Researcher: An isoleucine sits amid small alanines on a helix of our target, a luciferase family protein from Actinomycetes, and faces a 64-residue minibinder.

The target sequence is MSDDHGDVLWEAFVIALLAVGPVAERRSRYGDKPALFTASREIAHMEAPGVIDLRITRAGWRQVQEHFSGDPAVRRDPSRRDWIELHVSSSADLDRLGGLLAAALAANS

The starting binder is MKEELLKIIQSEKDNVREFALAILKVIEKNKDEEEDSKNAKFVKEIARKQLLFLDSFEKIVKEL

In silico complex, binder last:
């Protein structure tokens, strides 16, 4: 995936999350990359073009895992229990993930 | 009255999101490398301001 396509998908992700609730865009605490923050913490950052780390928390994941654990865009690393990795190939993937984004924002509010 | 205002605010948020994402889908399809990142950021900034205004208005309505 090109860097420009990754940028378009990041901006689409930002819009999708802003439609759920207020977030601020800043540089990530984990490196020189774009990120989104609630008032209390960093909840997302662009790890690579089309790859977005989202802080769902363990409790938030339990609420949504029945619907999203089989989704090809959603990947979990057992060593990072609070985070999921979103592999977004098009803006249509973000439409499908709306409930997951809402759960992540609710868990970090 | 309060519930109707909250529904109108949510409808406008949905409209802002859908319009902005529709524009980004067009940008994605056209794959104009020099302009894609710049145009996507511009669309997002417009949507961001609209959504933050609606969030603020929603907060006021919830306190009525």
């Amino acid at each position: 995936m090109s860097d420009d396509h990754g940028d378009v998908l990041w901006e689409a992700f930002v819009i999708a999350l802003l439609a759920v609730g207020p977030v601020a865009e800043r540089r990530s605490r984990y490196g020189d990359k774009p990120a989104l923050f609630t008032a209390s913490r960093e909840i997302a950052h662009m790890e690579a073009p089309g790859v977005i780390d989202l802080r769902i928390t363990r409790a938030g994941w339990r609420q949504v895992q029945e619907h999203f654990s089989g989704d090809p865009a959603v990947r979990r690393d057992p060593s990072r229990r609070d985070w999921i990795e979103l592999h977004v190939s098009s803006s249509a993937d973000l439409d499908r993930l709306g409930g997951l984004l809402a759960a992540a924002l609710a868990a970090n509010s | 009255m309060k519930e109707e205002l909250l529904k109108i605010i949510q409808s406008e948020k949905d409209n802002v999101r859908e319009f902005a994402l529709a524009i980004l889908k067009v940008i994605e399809k056209n794959k104009d490398e020099e302009e894609d990142s710049k145009n996507a950021k511009f669309v997002k900034e417009i949507a961001r301001k609209q959504l933050l205004f609606l969030d603020s208005f929603e907060k006021i309505v919830k306190e009525l």

Modeller: That is the target's Ile15, met by both binder helices. All structures and binding outcomes here are computed, not measured. Substitutions are always in the binder, and the residues they contact are the target's.

Researcher: The first trial is Ala20→Val + Glu28→Asp, in the first helix. Ala20 touches Ile15, and Glu28 hydrogen-bonds to His5 and Ser91. What happens to binding strength?

Modeller: Predicted strength falls sharply, and no reliable bound arrangement emerges. Valine may crowd Ile15, or the shorter aspartate may miss its partners. The starting design remains the current lead.

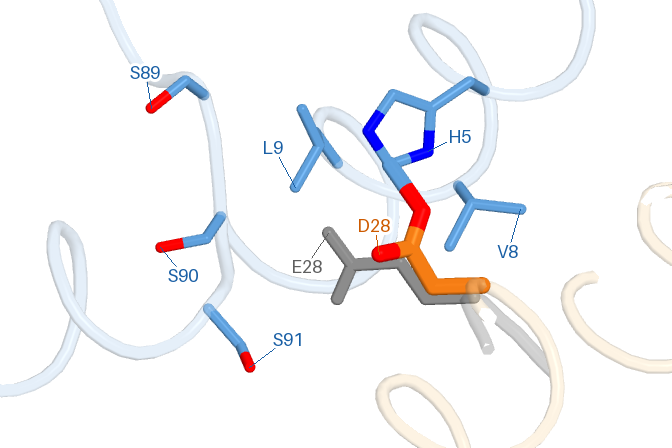
Glu28→Asp near the target's His5 and Ser91, with the old side chain gray, the new one orange and target residues blue. Each close-up shows one of several predicted models, with close polar atoms joined by dashes; the text follows the consensus of the predictions, so the two can differ.

Researcher: In the second helix, Ala40 rests on Val8 and Glu11, and Arg48 on Leu18. What does Ala40→Ser + Arg48→Gln do to the interaction?

Modeller: It loosens the modelled interaction greatly. Both replacements keep those neighbours, so the contacts explain little, although the binder's Glu28 and Ser37 lose some packing.

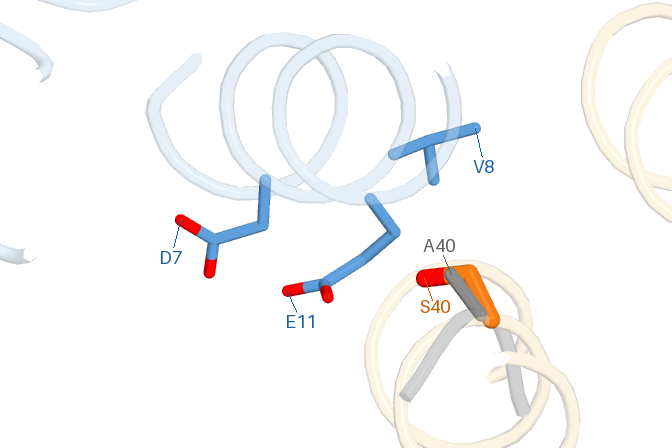
Ala40→Ser beside the target's Val8 and Glu11.

Researcher: Leu21 lies against Ala12 and Ile15, while Glu33, in the loop, is near the like-charged Asp4. Is Leu21→Phe + Glu33→Ser an upgrade or a downgrade?

Modeller: A predicted upgrade, and it becomes the current lead. Phenylalanine keeps leucine's contacts and adds Ala16, Ser91, Leu94 and Asp95, bridging two target helices. Serine removes a likely repulsion. Either could help, even though the binder's Glu28 loses its bond to His5.

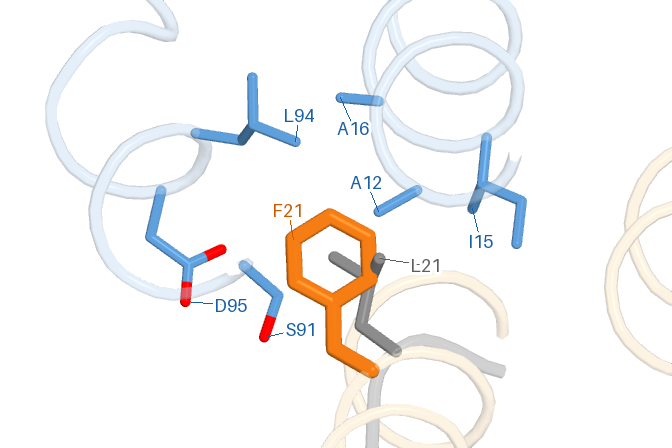
Leu21→Phe among the target's Ala12, Ile15, Leu94 and Asp95.

Researcher: Phe21 now spans those helices, and Leu24 touches Ala12. Is binding impaired by Phe21→Tyr + Leu24→Met?

Modeller: Yes, the prediction is weaker. Tyrosine hydrogen-bonds to the Ala12 backbone but loses Ala16 and Ser91, while methionine adds Glu11. Burying a hydroxyl may cost more than the bond repays, though methionine could also be responsible.

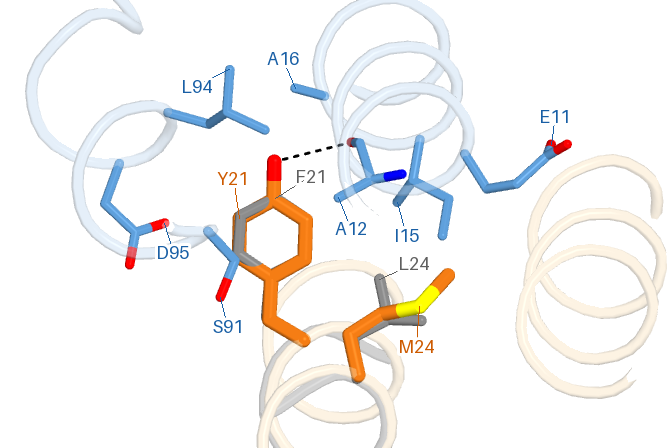
Phe21→Tyr + Leu24→Met near the target's Glu11, Ala12 and Ile15.

Researcher: Ser37 hydrogen-bonds to Asp7, and Leu52 contacts Pro22. How does Ser37→Tyr + Leu52→Met affect complex formation?

Modeller: It is predicted to be disfavoured. Tyrosine leans on Asp7 without the hydrogen bond, and methionine finds no lasting partner. Either loss could matter.

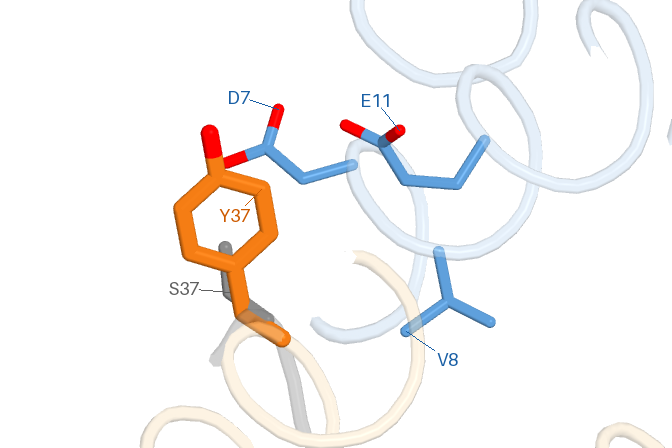
Ser37→Tyr beside the target's Asp7.

Researcher: Glu34, in the loop, has no stable target contact. What is the impact of Glu34→His on binding strength?

Modeller: Predicted strength increases, and this is carried forward as the current lead. Histidine has no stable contact either, but the binder's Glu28 regains its bond to His5. The effect may be indirect, through loop shape or less negative charge near the target's acidic N-terminus.

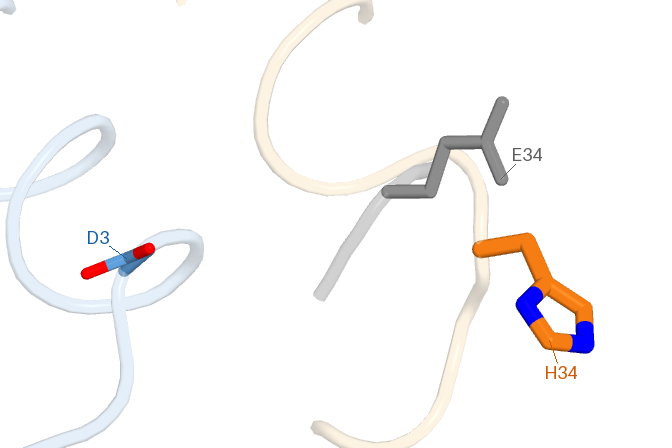
Glu34→His with the target's Asp3.

Researcher: Ser33 grazes Asp4, and Arg48 lies on Leu18. What does Ser33→Tyr + Arg48→Leu do to the interaction?

Modeller: The modelled interaction becomes much looser. Tyrosine reaches His5, but leucine scarcely meets Leu18, and the binder's Phe21 leaves Ser91. Arginine's reach or charge may be missed, though the pairing prevents a firm attribution.

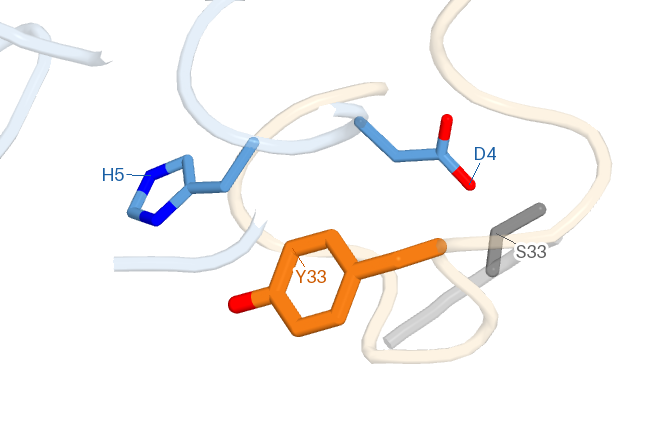
Ser33→Tyr near the target's Asp4 and His5, with the old binder laid onto the new pose.

Researcher: Ile27 brushes Val8, and Asp55, late in the second helix, touches Pro22. Is Ile27→Val + Asp55→Asn an upgrade or a downgrade?

Modeller: A predicted downgrade. Valine loses contact, while asparagine hydrogen-bonds to the backbone of Leu18 and Gly21. At the other end, the binder's Glu28 and Ser37 lose their bonds to His5 and Asp7, so gains at one end may come at the other's expense.

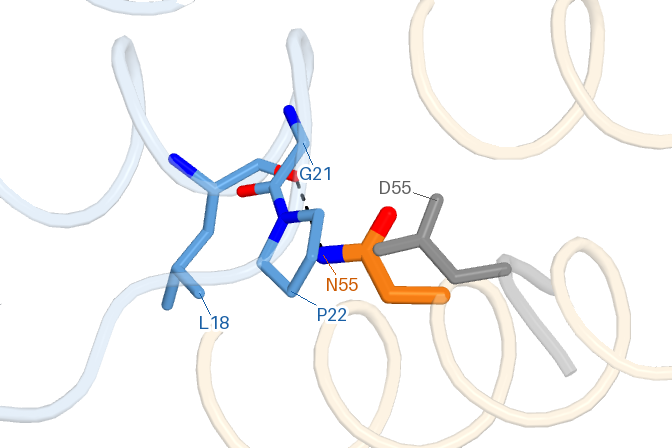
Asp55→Asn beside the target's Leu18, Gly21 and Pro22.

Researcher: Asp14, in the first helix, makes no lasting target contact. Is binding impaired by Asp14→Asn?

Modeller: No, predicted binding is preserved. Asparagine also stays clear, so this charge probably matters little. The current lead stands.

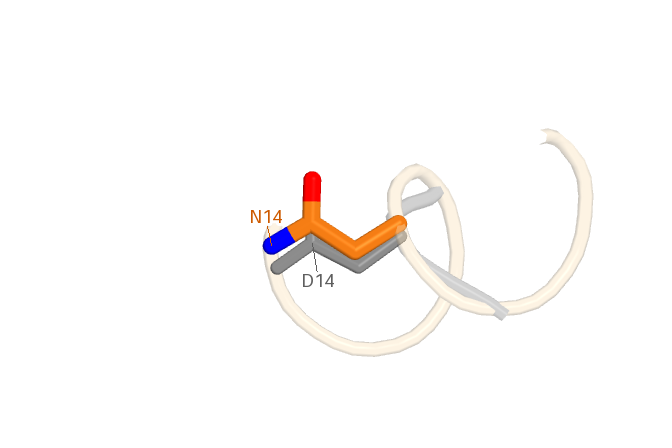
Asp14→Asn, with no target residue close enough to draw.

Researcher: Lys41 touches Glu11. Lys44 lies along Glu11, Val14 and Ile15, forming salt bridges with Glu11 and Glu25. How does Lys41→Arg + Lys44→Tyr affect complex formation?

Modeller: It is predicted to be strongly disfavoured, with no dependable placement of the binder. Tyrosine cannot form those salt bridges, a plausible cause, though arginine is not tested alone.

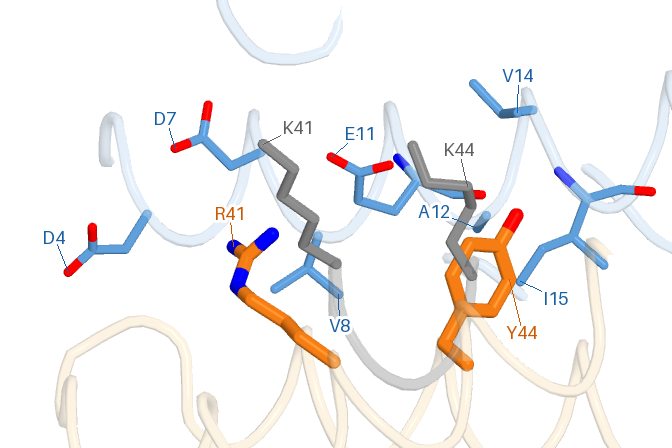
Lys41→Arg + Lys44→Tyr near the target's Glu11, Val14 and Ile15, with the variant laid onto the earlier pose.

Researcher: Ala40 sits against Val8 and Glu11, and Arg48 against Leu18. What does Ala40→Leu + Arg48→Ser do to binding strength?

Modeller: Computed strength drops steeply. Leucine keeps alanine's neighbours, serine hardly reaches Leu18, and the binder's Phe21 loses Ala12 and Ser91. Every Arg48 replacement so far accompanies a large loss, but always alongside another substitution.

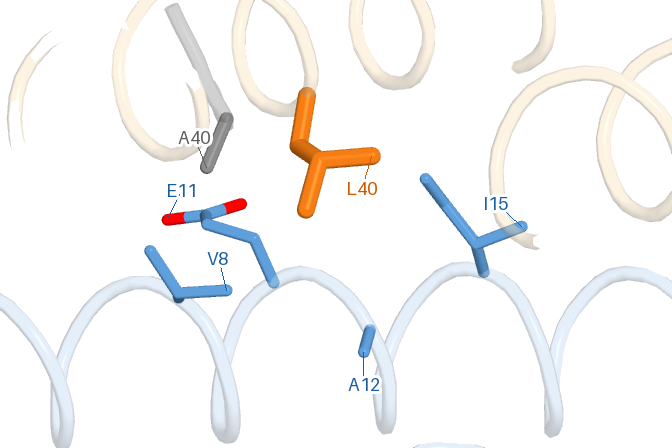
Ala40→Leu beside the target's Val8 and Glu11.

Researcher: Phe21 contacts Ala12, Ile15, Ser91, Leu94 and Asp95. What does Phe21→Asp do to the interaction?

Modeller: It loosens the predicted interaction. The ring's packing disappears, and a negative charge sits near Asp95. This largely nonpolar patch probably suits a hydrophobic side chain better.

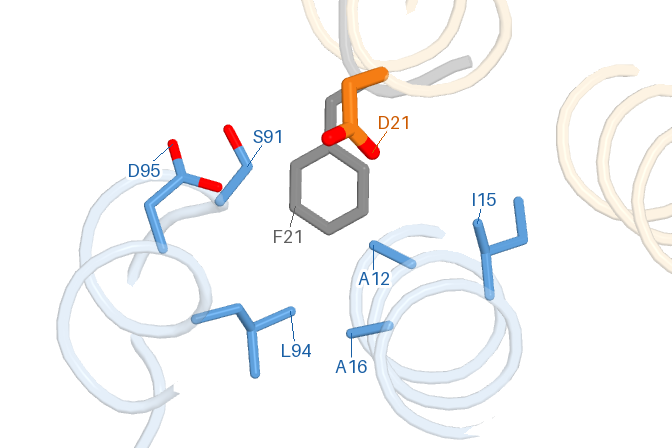
Phe21→Asp near the target's Ile15, Leu94 and Asp95.

Researcher: Lys25 touches Ala92 and forms a salt bridge with Asp95. Is Lys25→Leu an upgrade or a downgrade?

Modeller: Neither; the prediction is a sideways move, and it is not kept. Leucine only skims Ser91 and Ala92. The salt bridge seems dispensable, perhaps because water competes for those charges.

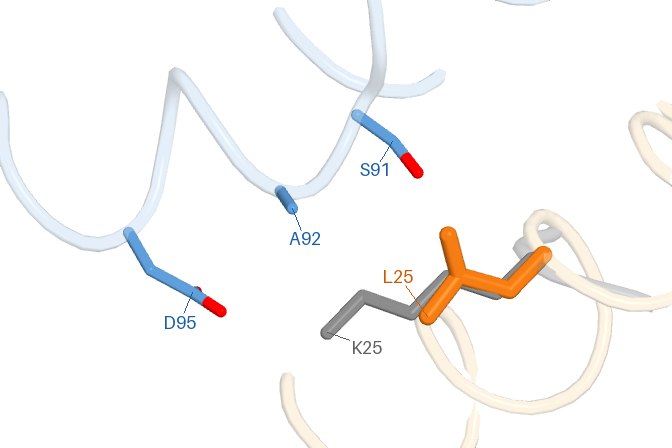
Lys25→Leu near the target's Ser91, Ala92 and Asp95.

Researcher: Leu52 rests on Pro22. Is binding impaired by Leu52→Tyr?

Modeller: No, it is expected to be about the same. Tyrosine packs against Leu18 and hydrogen-bonds to the Val23 backbone, apparently an even trade for Pro22. The current lead is unchanged.

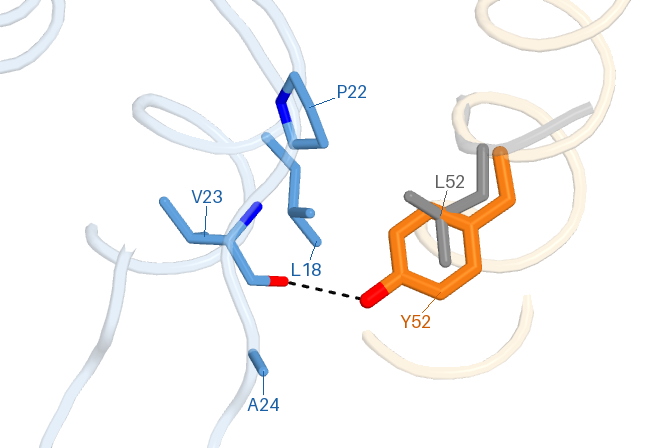
Leu52→Tyr near the target's Leu18, Pro22 and Val23.

Researcher: Back to Phe21, between Ile15 and Leu94. How does Phe21→Thr affect complex formation?

Modeller: It is predicted to be heavily disfavoured. Threonine just grazes Ile15, and the binder's Leu51 and Leu52 lose Ala19 and Pro22. It is probably too small to bridge the helices, though the contacts do not clearly explain why the loss is larger than with aspartate.

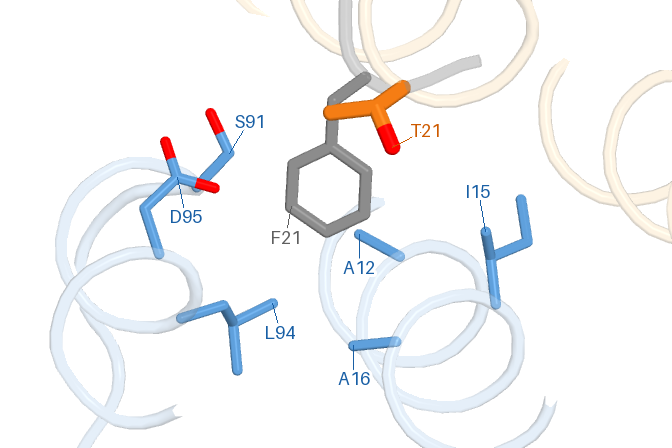
Phe21→Thr among the target's Ala12, Ile15 and Leu94.

Researcher: Ala20 touches Ile15. What is the impact of Ala20→Ile on binding strength?

Modeller: Predicted strength decreases greatly, leaving no trustworthy bound structure. This substitution acts alone and echoes the valine trial, suggesting there is no room for a branched side chain against Ile15.

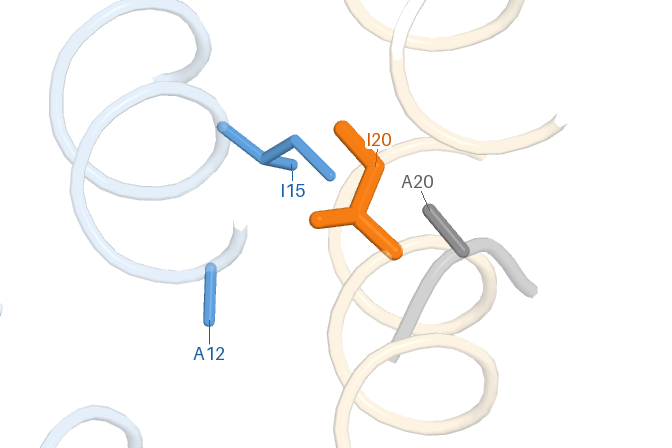
Ala20→Ile near the target's Ala12 and Ile15, with the variant laid onto the earlier pose.

Researcher: Asp36, early in the second helix, lightly touches Val8. What does Asp36→Glu do to the interaction?

Modeller: Nothing notable; the modelled interaction holds, and the current lead stays. Glutamate reaches Asp4, where added packing and like-charge repulsion may cancel.

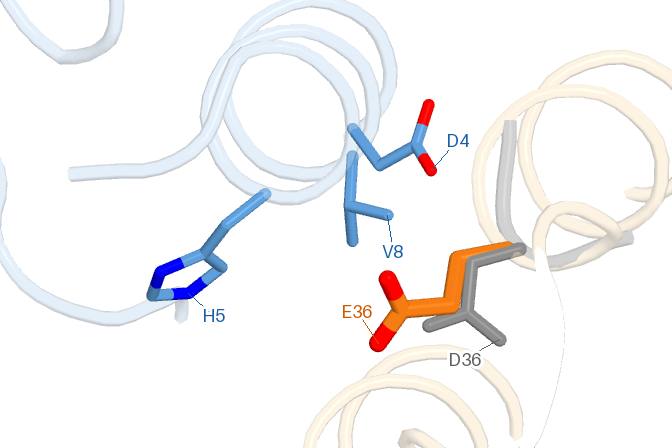
Asp36→Glu near the target's Asp4 and Val8.

Researcher: Ser37 hydrogen-bonds to Asp7, and Val43 brushes Ile15. Is Ser37→Tyr + Val43→Trp an upgrade or a downgrade?

Modeller: A large predicted downgrade. Tyrosine gives up Asp7 and barely reaches Asp4, while tryptophan finds no steady partner. The binder's Ala40 and Lys41 lose Glu11, so the added bulk may displace the second helix.

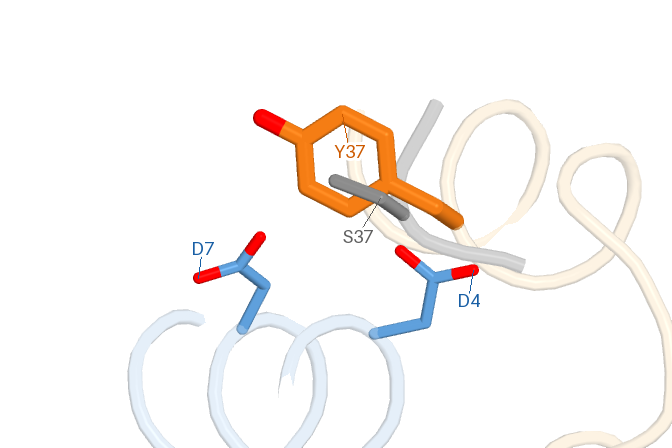
Ser37→Tyr near the target's Asp4 and Asp7.

Researcher: Asp36 has only that light contact with Val8. Is binding impaired by Asp36→Ala?

Modeller: No, predicted binding is preserved. Alanine grazes Val8 too. The binder's Lys31 and Asp32 gain hydrogen bonds to His5 and Ser2, perhaps offsetting those that Glu28 and Ser37 lose to His5 and Asp7. It is not carried forward.

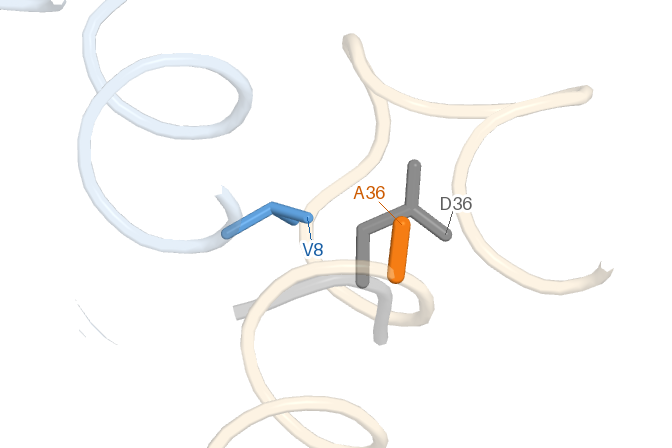
Asp36→Ala beside the target's Val8.

Researcher: Which design is best overall?

Modeller: The one carrying Leu21→Phe + Glu33→Ser + Glu34→His. It is predicted to bind far better than the start, with a confidently modelled interface.

Its sequence is MKEELLKIIQSEKDNVREFAFAILKVIEKNKDSHEDSKNAKFVKEIARKQLLFLDSFEKIVKEL

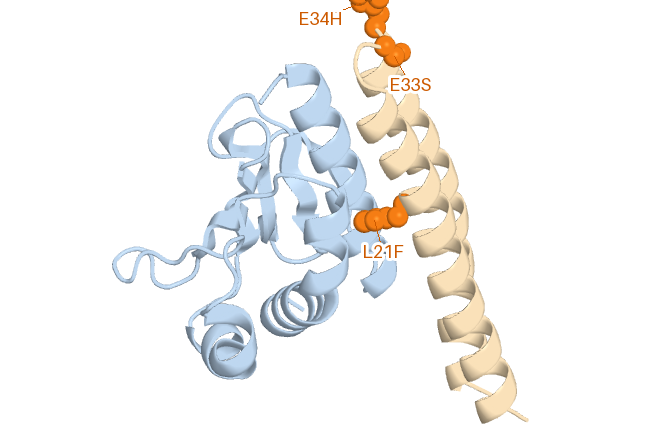
The final complex, with the target pale blue, the binder pale orange and the side chains that differ from the start as orange spheres.

Researcher: What does this target want from a binder?

Modeller: The predictions favour a hydrophobic centre around the target's Ile15, with phenylalanine at binder position 21 reaching across to Leu94 and a small alanine at 20. They disfavour small polar or acidic residues at 21 and branched bulk at 20. They also favour a binder loop with fewer acidic residues, here Ser33 and His34.

On less direct evidence, from paired substitutions, they favour keeping the binder's Lys44 for the target's Glu11 and Glu25, long Arg48 over Leu18, small Ala40 against Val8, and Glu28 and Ser37 as hydrogen-bonding partners, avoiding tyrosine at 37. Binder positions 14, 25, 36 and 52 tolerate some change, but extra contacts alone do not ensure better predicted binding.